Antibody Fv design against a Streptomyces DUF448 protein

The target was a DUF448 domain-containing protein from an unclassified Streptomyces.

Target sequence: MTISRYCRTCRGMQEFEKLDAAEKAWARAEGGRTYVHDLWRCTAAGCLTYFRIGHINDSGLLPEKFKKEPAADAE

Starting Fv, numbered sequentially along each chain, with its residues marked VH or VL below: VH: EVQLQESGPGLVKPSETLSLTCTVSGFSLTSYDISWVRQPPGKGLEWLGVMDDDGAPYYNSVFKSRLTISKDNSKNQVSLKLSSVTAADTAVYYCARLLDYLDTESYWGQGTLVTVSS VL: DIVLTQSPDSLAVSLGERATINCRASESLSDIGINFLHWFQQKPGQPPKLLIYRASNRASGIPDRFSGSGSRTDFTLTISSLQAEDVAVYYCHQNLSPPLTFGGGTKVEIK

Predicted starting complex, target first:
Amino acid sequence: MTISRYCRTCRGMQEFEKLDAAEKAWARAEGGRTYVHDLWRCTAAGCLTYFRIGHINDSGLLPEKFKKEPAADAE
Amino acid sequence: EVQLQESGPGLVKPSETLSLTCTVSGFSLTSYDISWVRQPPGKGLEWLGVMDDDGAPYYNSVFKSRLTISKDNSKNQVSLKLSSVTAADTAVYYCARLLDYLDTESYWGQGTLVTVSS
Amino acid sequence: DIVLTQSPDSLAVSLGERATINCRASESLSDIGINFLHWFQQKPGQPPKLLIYRASNRASGIPDRFSGSGSRTDFTLTISSLQAEDVAVYYCHQNLSPPLTFGGGTKVEIK
């Protein structure tokens, strides 16, 4: 399930999804956060932008290991 | 079908620790968060905290010093411990899959009354 | 903490008449076109039951007489034609920011 919002990194509207378990574990351990349920990330290939829903100025980048690969010919 | 059921002692002495277990079925604790919510008799709903699907709890700051939430994924169980209880902790205690941001359904246990009395 | 203030505390409505319940949030519950405000119904001896999610969407199995509206800080639950089975306490709930909070409740009775 995704939501649509402007991604400053992509400079356009993109679909965002909730962080997965590994991304949430990173946010707790290295991102300095205790509540991580409200973190959503850009789903565009190669993008690492995430934000906290309801708090648009609370955003950042995931580590490179979480880069999404381009989807194969999916519609 | 999704089910949640609370269990534990219905009577707890003041200053002791309230201990409850939520047993779930029909879904995996590695995929969904479980919240604990309580309701004192005749009063409103009060969120205590949540056990995240990745095993990290988050507590309402009002209770943080006394509250422990833990889980055992293999037993489909989420546990609640509240230490140093007083009469003010008398309530019906619910475990629930509360509504996440894009969810359209919420699932609650039937609740269990815990009375704090000498 | 986001405080939800419901009004009225109690409401008596004749069968078939309209019931209106208000919920006001201490901070905006709207972001990106989503309202993080929900309505639950609770009957005696039962757990809360989801009625309306994200301000205006009826949960599965909820009759058309229940509707929700509002945005930002002001939200309304409406029961267009009260039925006997609608006697309950109604709670608004926000899931935007922890602690997740509930309104104080509105008891609806038949007049």

All structures and binding outcomes here were computed, and none was measured.

The first step was VH D33G + VH Y101L + VL D31N. VH Asp33 had hydrogen-bonded to the target's His37, VH Tyr101 had lain against Asp38, Trp40 and Ile53, and VL Asp31 had hydrogen-bonded to the Gly54 backbone. Predicted affinity fell. The variant could not be placed reliably, so the cause was unclear.

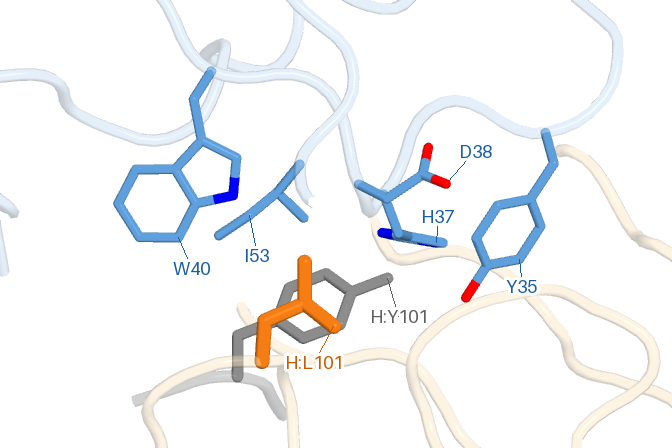
VH Y101L near Asp38, Trp40 and Ile53, with the old side chain gray, the new one orange and target residues blue. Only one of the repeated predictions is pictured each time, with dashes for its possible hydrogen bonds; a bond that most other predictions lack is treated as absent in the text.

Next came VH A56S + VH L102F + VL P98G, at residues touching, respectively, Arg28, the hydrophobic patch of Met1, Ile3 and Trp40, and Tyr35. Predicted affinity held level, and the starting design remained the current lead. VH Ser56 hydrogen-bonded to Arg28, VH Phe102 covered the same patch and VL Asp31 gained a salt bridge to Arg5, but VL Gly98 nearly lost Tyr35. Gains and losses may have cancelled.

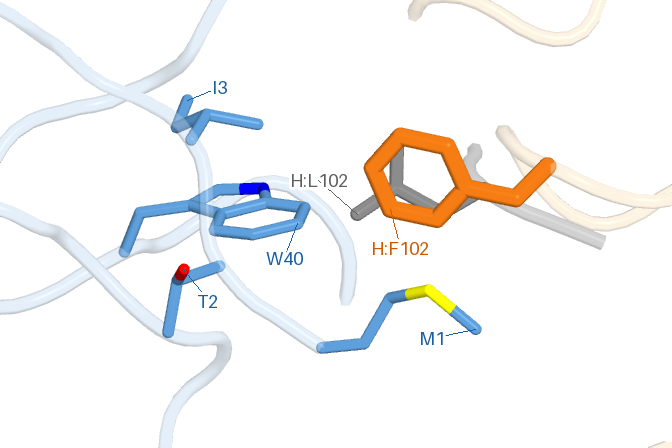
VH L102F beside Met1, Ile3 and Trp40.

VL D31M + VL I34F replaced the aspartate bonded to Gly54 and an isoleucine that grazed Ile3. The modelled interface was no better or worse, and neither substitution was kept. VL Met31 rested on Gly54 and Ile56, while VL Phe34 stayed peripheral. The backbone hydrogen bond appeared replaceable.

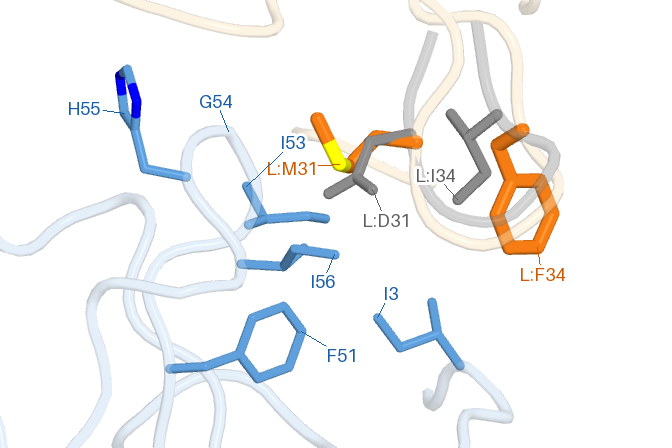
VL D31M and VL I34F with Ile3, Gly54 and Ile56.

VL D31E + VL L100W lengthened that same aspartate and enlarged a leucine at the fringe of Tyr35. The pair was predicted to destabilize the complex. No dependable pose emerged, though the bulky indole may have been hard to accommodate.

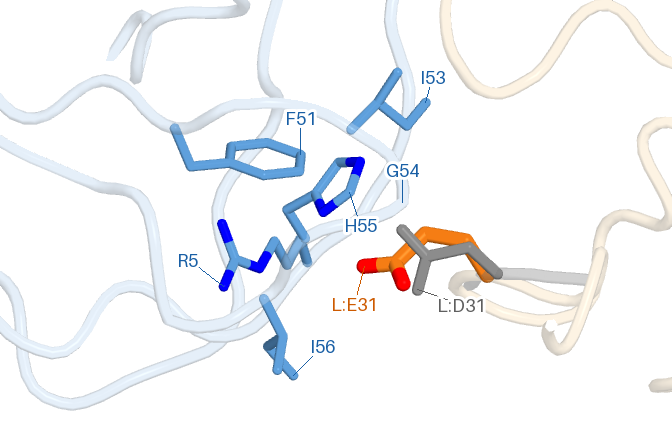
VL D31E near Arg5, Gly54 and Ile56.

VH D33H + VH D54W + VL D31H removed aspartates that engaged His37, Arg28 and Gly54, respectively. This variant was predicted to bind worse. Its placement was uncertain, but losing the VH Asp54 salt bridge to Arg28 was one plausible cost.

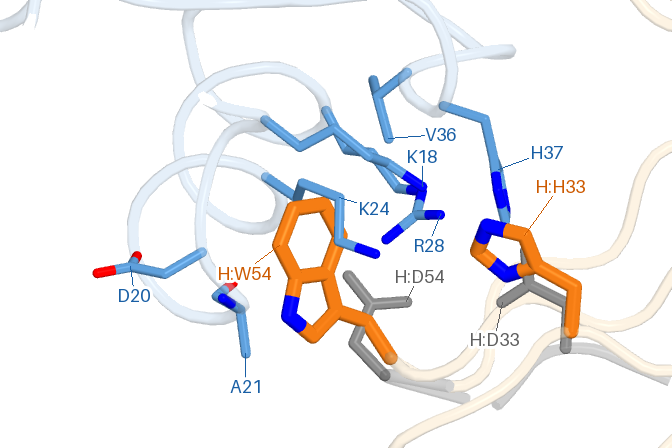
VH D54W and VH D33H laid onto the earlier design's pose, near Lys24, Arg28 and His37.

VH Y101V + VL S97D changed the tyrosine spanning Asp38, Trp40 and Ile53, and a serine just within reach of the target's Arg52 and His55. Predicted affinity was essentially unchanged, and the current lead stayed. VH Val101 reached only Ile53, while VL Asp97 formed a salt bridge with Arg52 but sat near the like-charged Asp38. The new ion pair may have offset the lost packing.

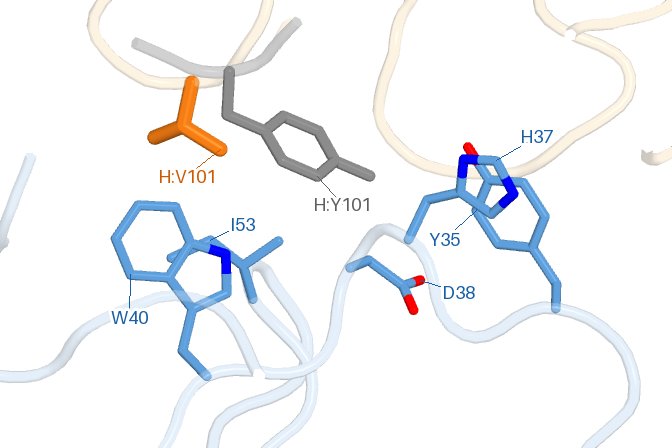
VH Y101V with Asp38, Trp40 and Ile53.

VH L102V + VL P98V + VL L100S altered the leucine on Met1, Ile3 and Trp40, the proline against Tyr35 and the leucine skimming that ring. The modelled interface deteriorated, leaving no trustworthy pose. Shorter side chains might have left hydrophobic surface uncovered.

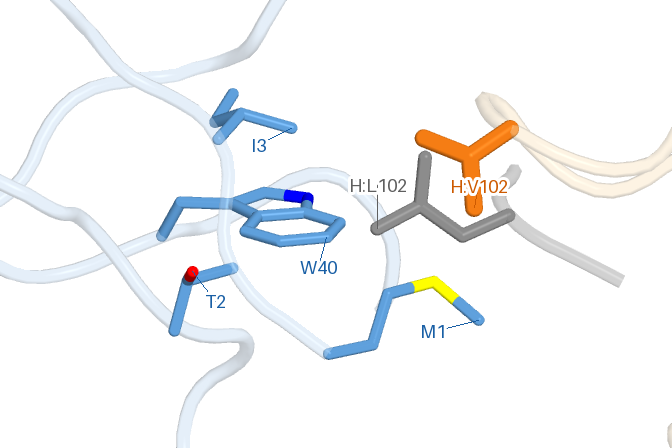
VH L102V with Met1, Ile3 and Trp40.

In VH D52M + VH D100Y, the first aspartate had paired with Lys24 and Arg28 and hydrogen-bonded to His37, and the second had paired with Lys18. Predicted affinity was lower. No binding mode was well defined, but neither neutral replacement could have formed those salt bridges.

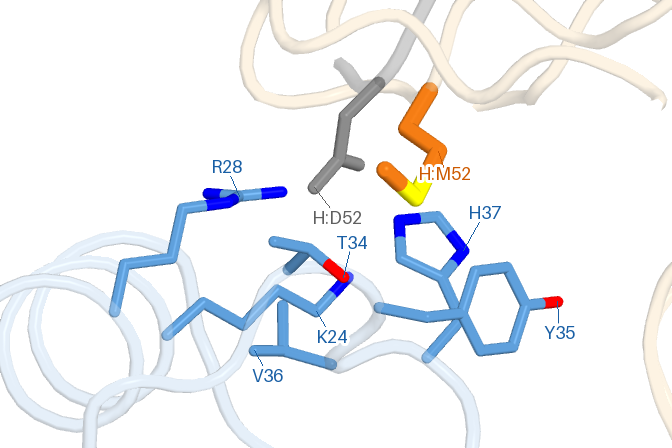
VH D52M near Lys24, Arg28 and His37.

VH L102W + VL D31Y + VL L100F put aromatic rings at positions that had met the Trp40 patch, Gly54 and the edge of Tyr35. Predicted affinity fell. Crowding was possible, although the pose was too uncertain to show it.

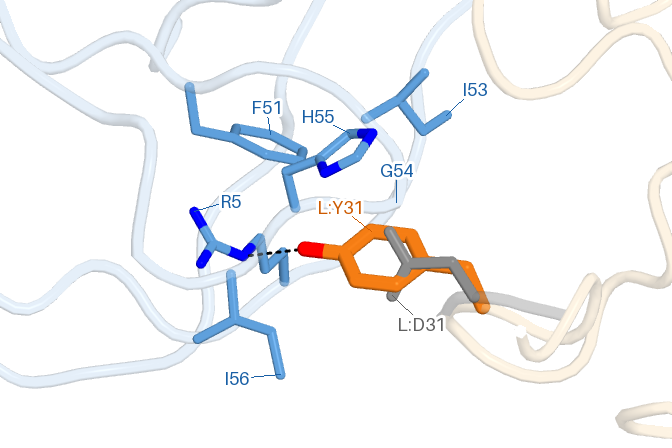
VL D31Y near Arg5, Gly54 and Ile56.

The next step was VH D52H + VL I32V + VL S97R. VH Asp52 had engaged Lys24, Arg28 and His37, VL Ile32 had touched Ile3 and Ile53, and VL Ser97 had brushed Arg52 and His55. Predicted affinity rose sharply, and this became the current lead. VH His52 hydrogen-bonded to Tyr35 and nestled against it and His37. VL Val32 met Ile3, Arg5 and Phe51, while VL Arg97 only grazed His55. Elsewhere, VH Asp33 lost its bond to His37, VH Ala56 drew back from Arg28 and VH Tyr58 left Thr34. The Fv may have settled into a better fit, though no single substitution could be credited.

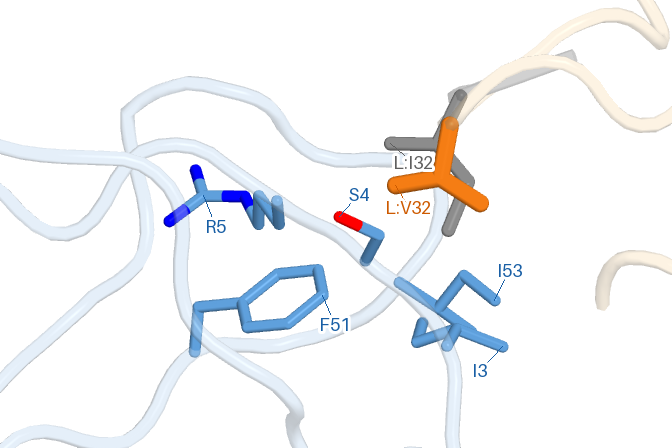
VL I32V with Ile3, Arg5, Phe51 and Ile53.

VH H52D + VH Y101S + VL V32I reversed the substitutions facing Tyr35 and Phe51 and shortened the tyrosine on Asp38, Trp40 and Ile53. The variant was predicted to bind much worse and had no reliable pose. This fitted a role for VH His52 or VL Val32, but the missing tyrosine ring confounded the comparison.

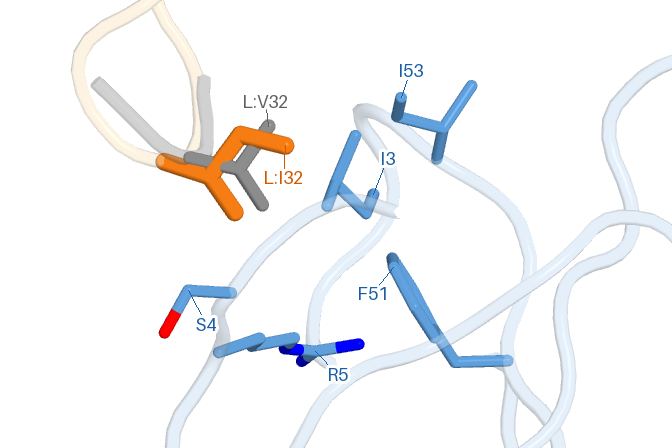
VL V32I with Ile3, Arg5, Phe51 and Ile53.

VL D31T + VL R97D exchanged the aspartate bonded to Gly54 and the arginine at the margin of His55. The modelled interface improved, and both substitutions were carried forward. VL Thr31 leaned on Ile53, and VL Asp97 formed a salt bridge with Arg52 and a hydrogen bond to His55, despite nearby Asp38. An acid probably suited this site, although it had brought no net gain alongside VH Y101V.

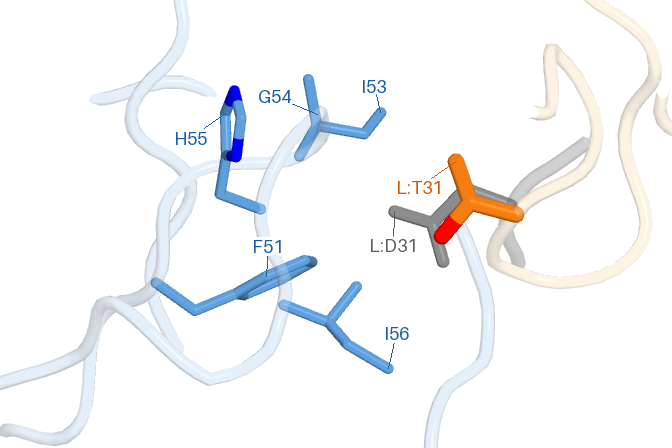
VL D31T beside Ile53 and Gly54.

VH D54S + VH Y58F + VH D100E changed an aspartate now bridging Lys24 and Arg28, a tyrosine against Tyr35 and the aspartate paired with Lys18. Predicted affinity dropped steeply, and the pose was unresolved. The other two substitutions being conservative, the lost charge at VH 54 was the likeliest suspect.

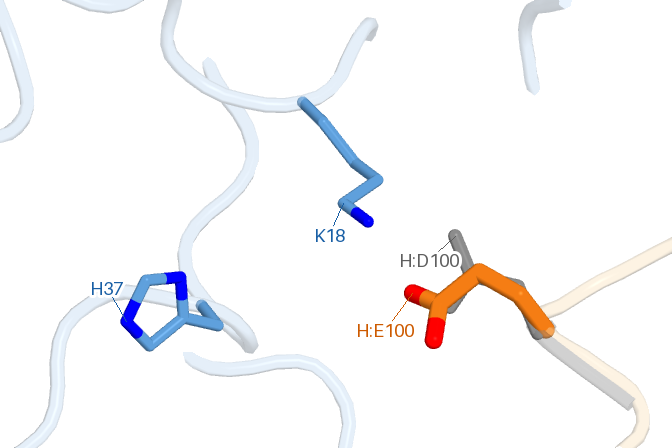
VH D100E laid onto the earlier design's pose, near Lys18 and His37.

VH H52R + VH Y101F + VH L102F replaced the histidine against Tyr35 and His37 and both residues covering Trp40. The set was predicted to destabilize the complex severely, and it gave no credible pose. VH Phe102 had been tolerated earlier, so suspicion fell on placing arginine near Lys24 and Arg28, or on removing the tyrosine hydroxyl.

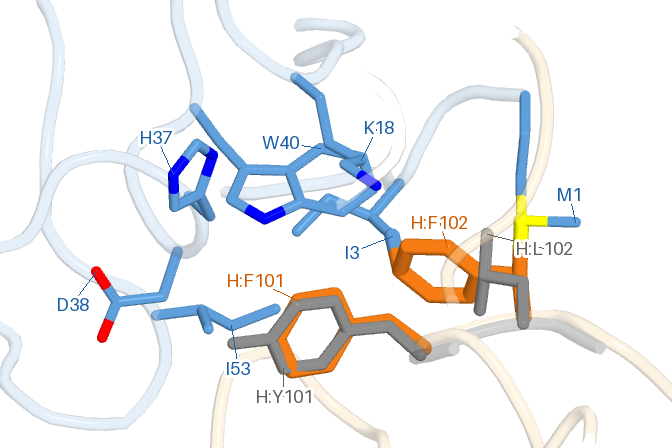
VH Y101F and VH L102F with Ile3, Asp38, Trp40 and Ile53.

VH A56Q + VH D103G + VL L100P changed an alanine that only skimmed Arg28 and His37, and two residues by then without persistent target contact. Predicted affinity was higher, and all three were kept. VH Gln56 lay against Arg28, while VH Gly103 and VL Pro100 stayed clear of the target and VH Asp100 lost its salt bridge to Lys18. Glutamine's reach or altered loop shapes may have helped, but the contacts did not fully explain the gain.

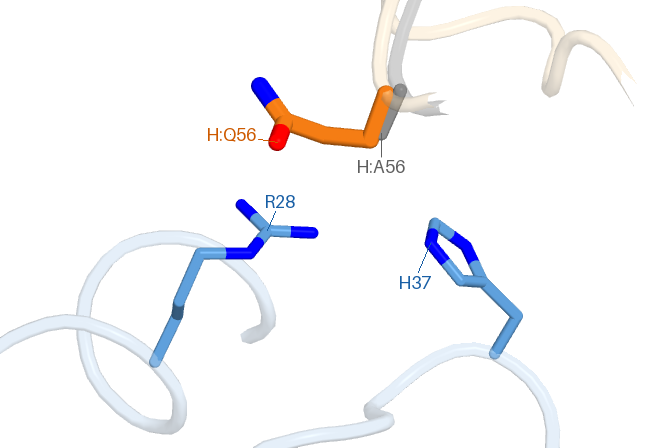
VH A56Q with Arg28 and His37.

That variant was the best overall and was predicted to bind far better than the start, with a confidently modelled interface. It carried VH D52H + VH A56Q + VH D103G + VL D31T + VL I32V + VL S97D + VL L100P.

Final Fv: VH: EVQLQESGPGLVKPSETLSLTCTVSGFSLTSYDISWVRQPPGKGLEWLGVMHDDGQPYYNSVFKSRLTISKDNSKNQVSLKLSSVTAADTAVYYCARLLDYLGTESYWGQGTLVTVSS VL: DIVLTQSPDSLAVSLGERATINCRASESLSTVGINFLHWFQQKPGQPPKLLIYRASNRASGIPDRFSGSGSRTDFTLTISSLQAEDVAVYYCHQNLDPPPTFGGGTKVEIK

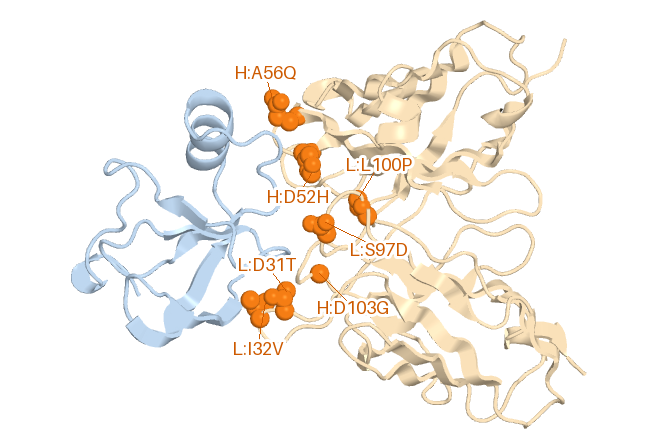
The whole final complex, with the target pale blue, the binder pale orange and side chains differing from the start as orange spheres.

The predictions favored hydrophobic cover for the surface formed by Met1, Ile3, Trp40, Phe51 and Ile53, supplied by VH Tyr101, VH Leu102, VL Val32, VL Phe36 and VL Leu96, with a small VL Thr31 alongside. They favored rings around Tyr35, from VH His52, VH Tyr58 and VL Pro98. Lys24 and Arg28 were best met by acids at VH 53 and 54, with glutamine at VH 56, and His55 by aspartate at VL 97. The salt bridge to Lys18 appeared dispensable.

The predictions disfavored combinations that removed the VH 54 charge, replaced VH His52, or put aromatic residues at VL 31 or VL 100. No variant that changed VH Tyr101 came out ahead. Because every step combined substitutions, these preferences remain inferences about individual positions.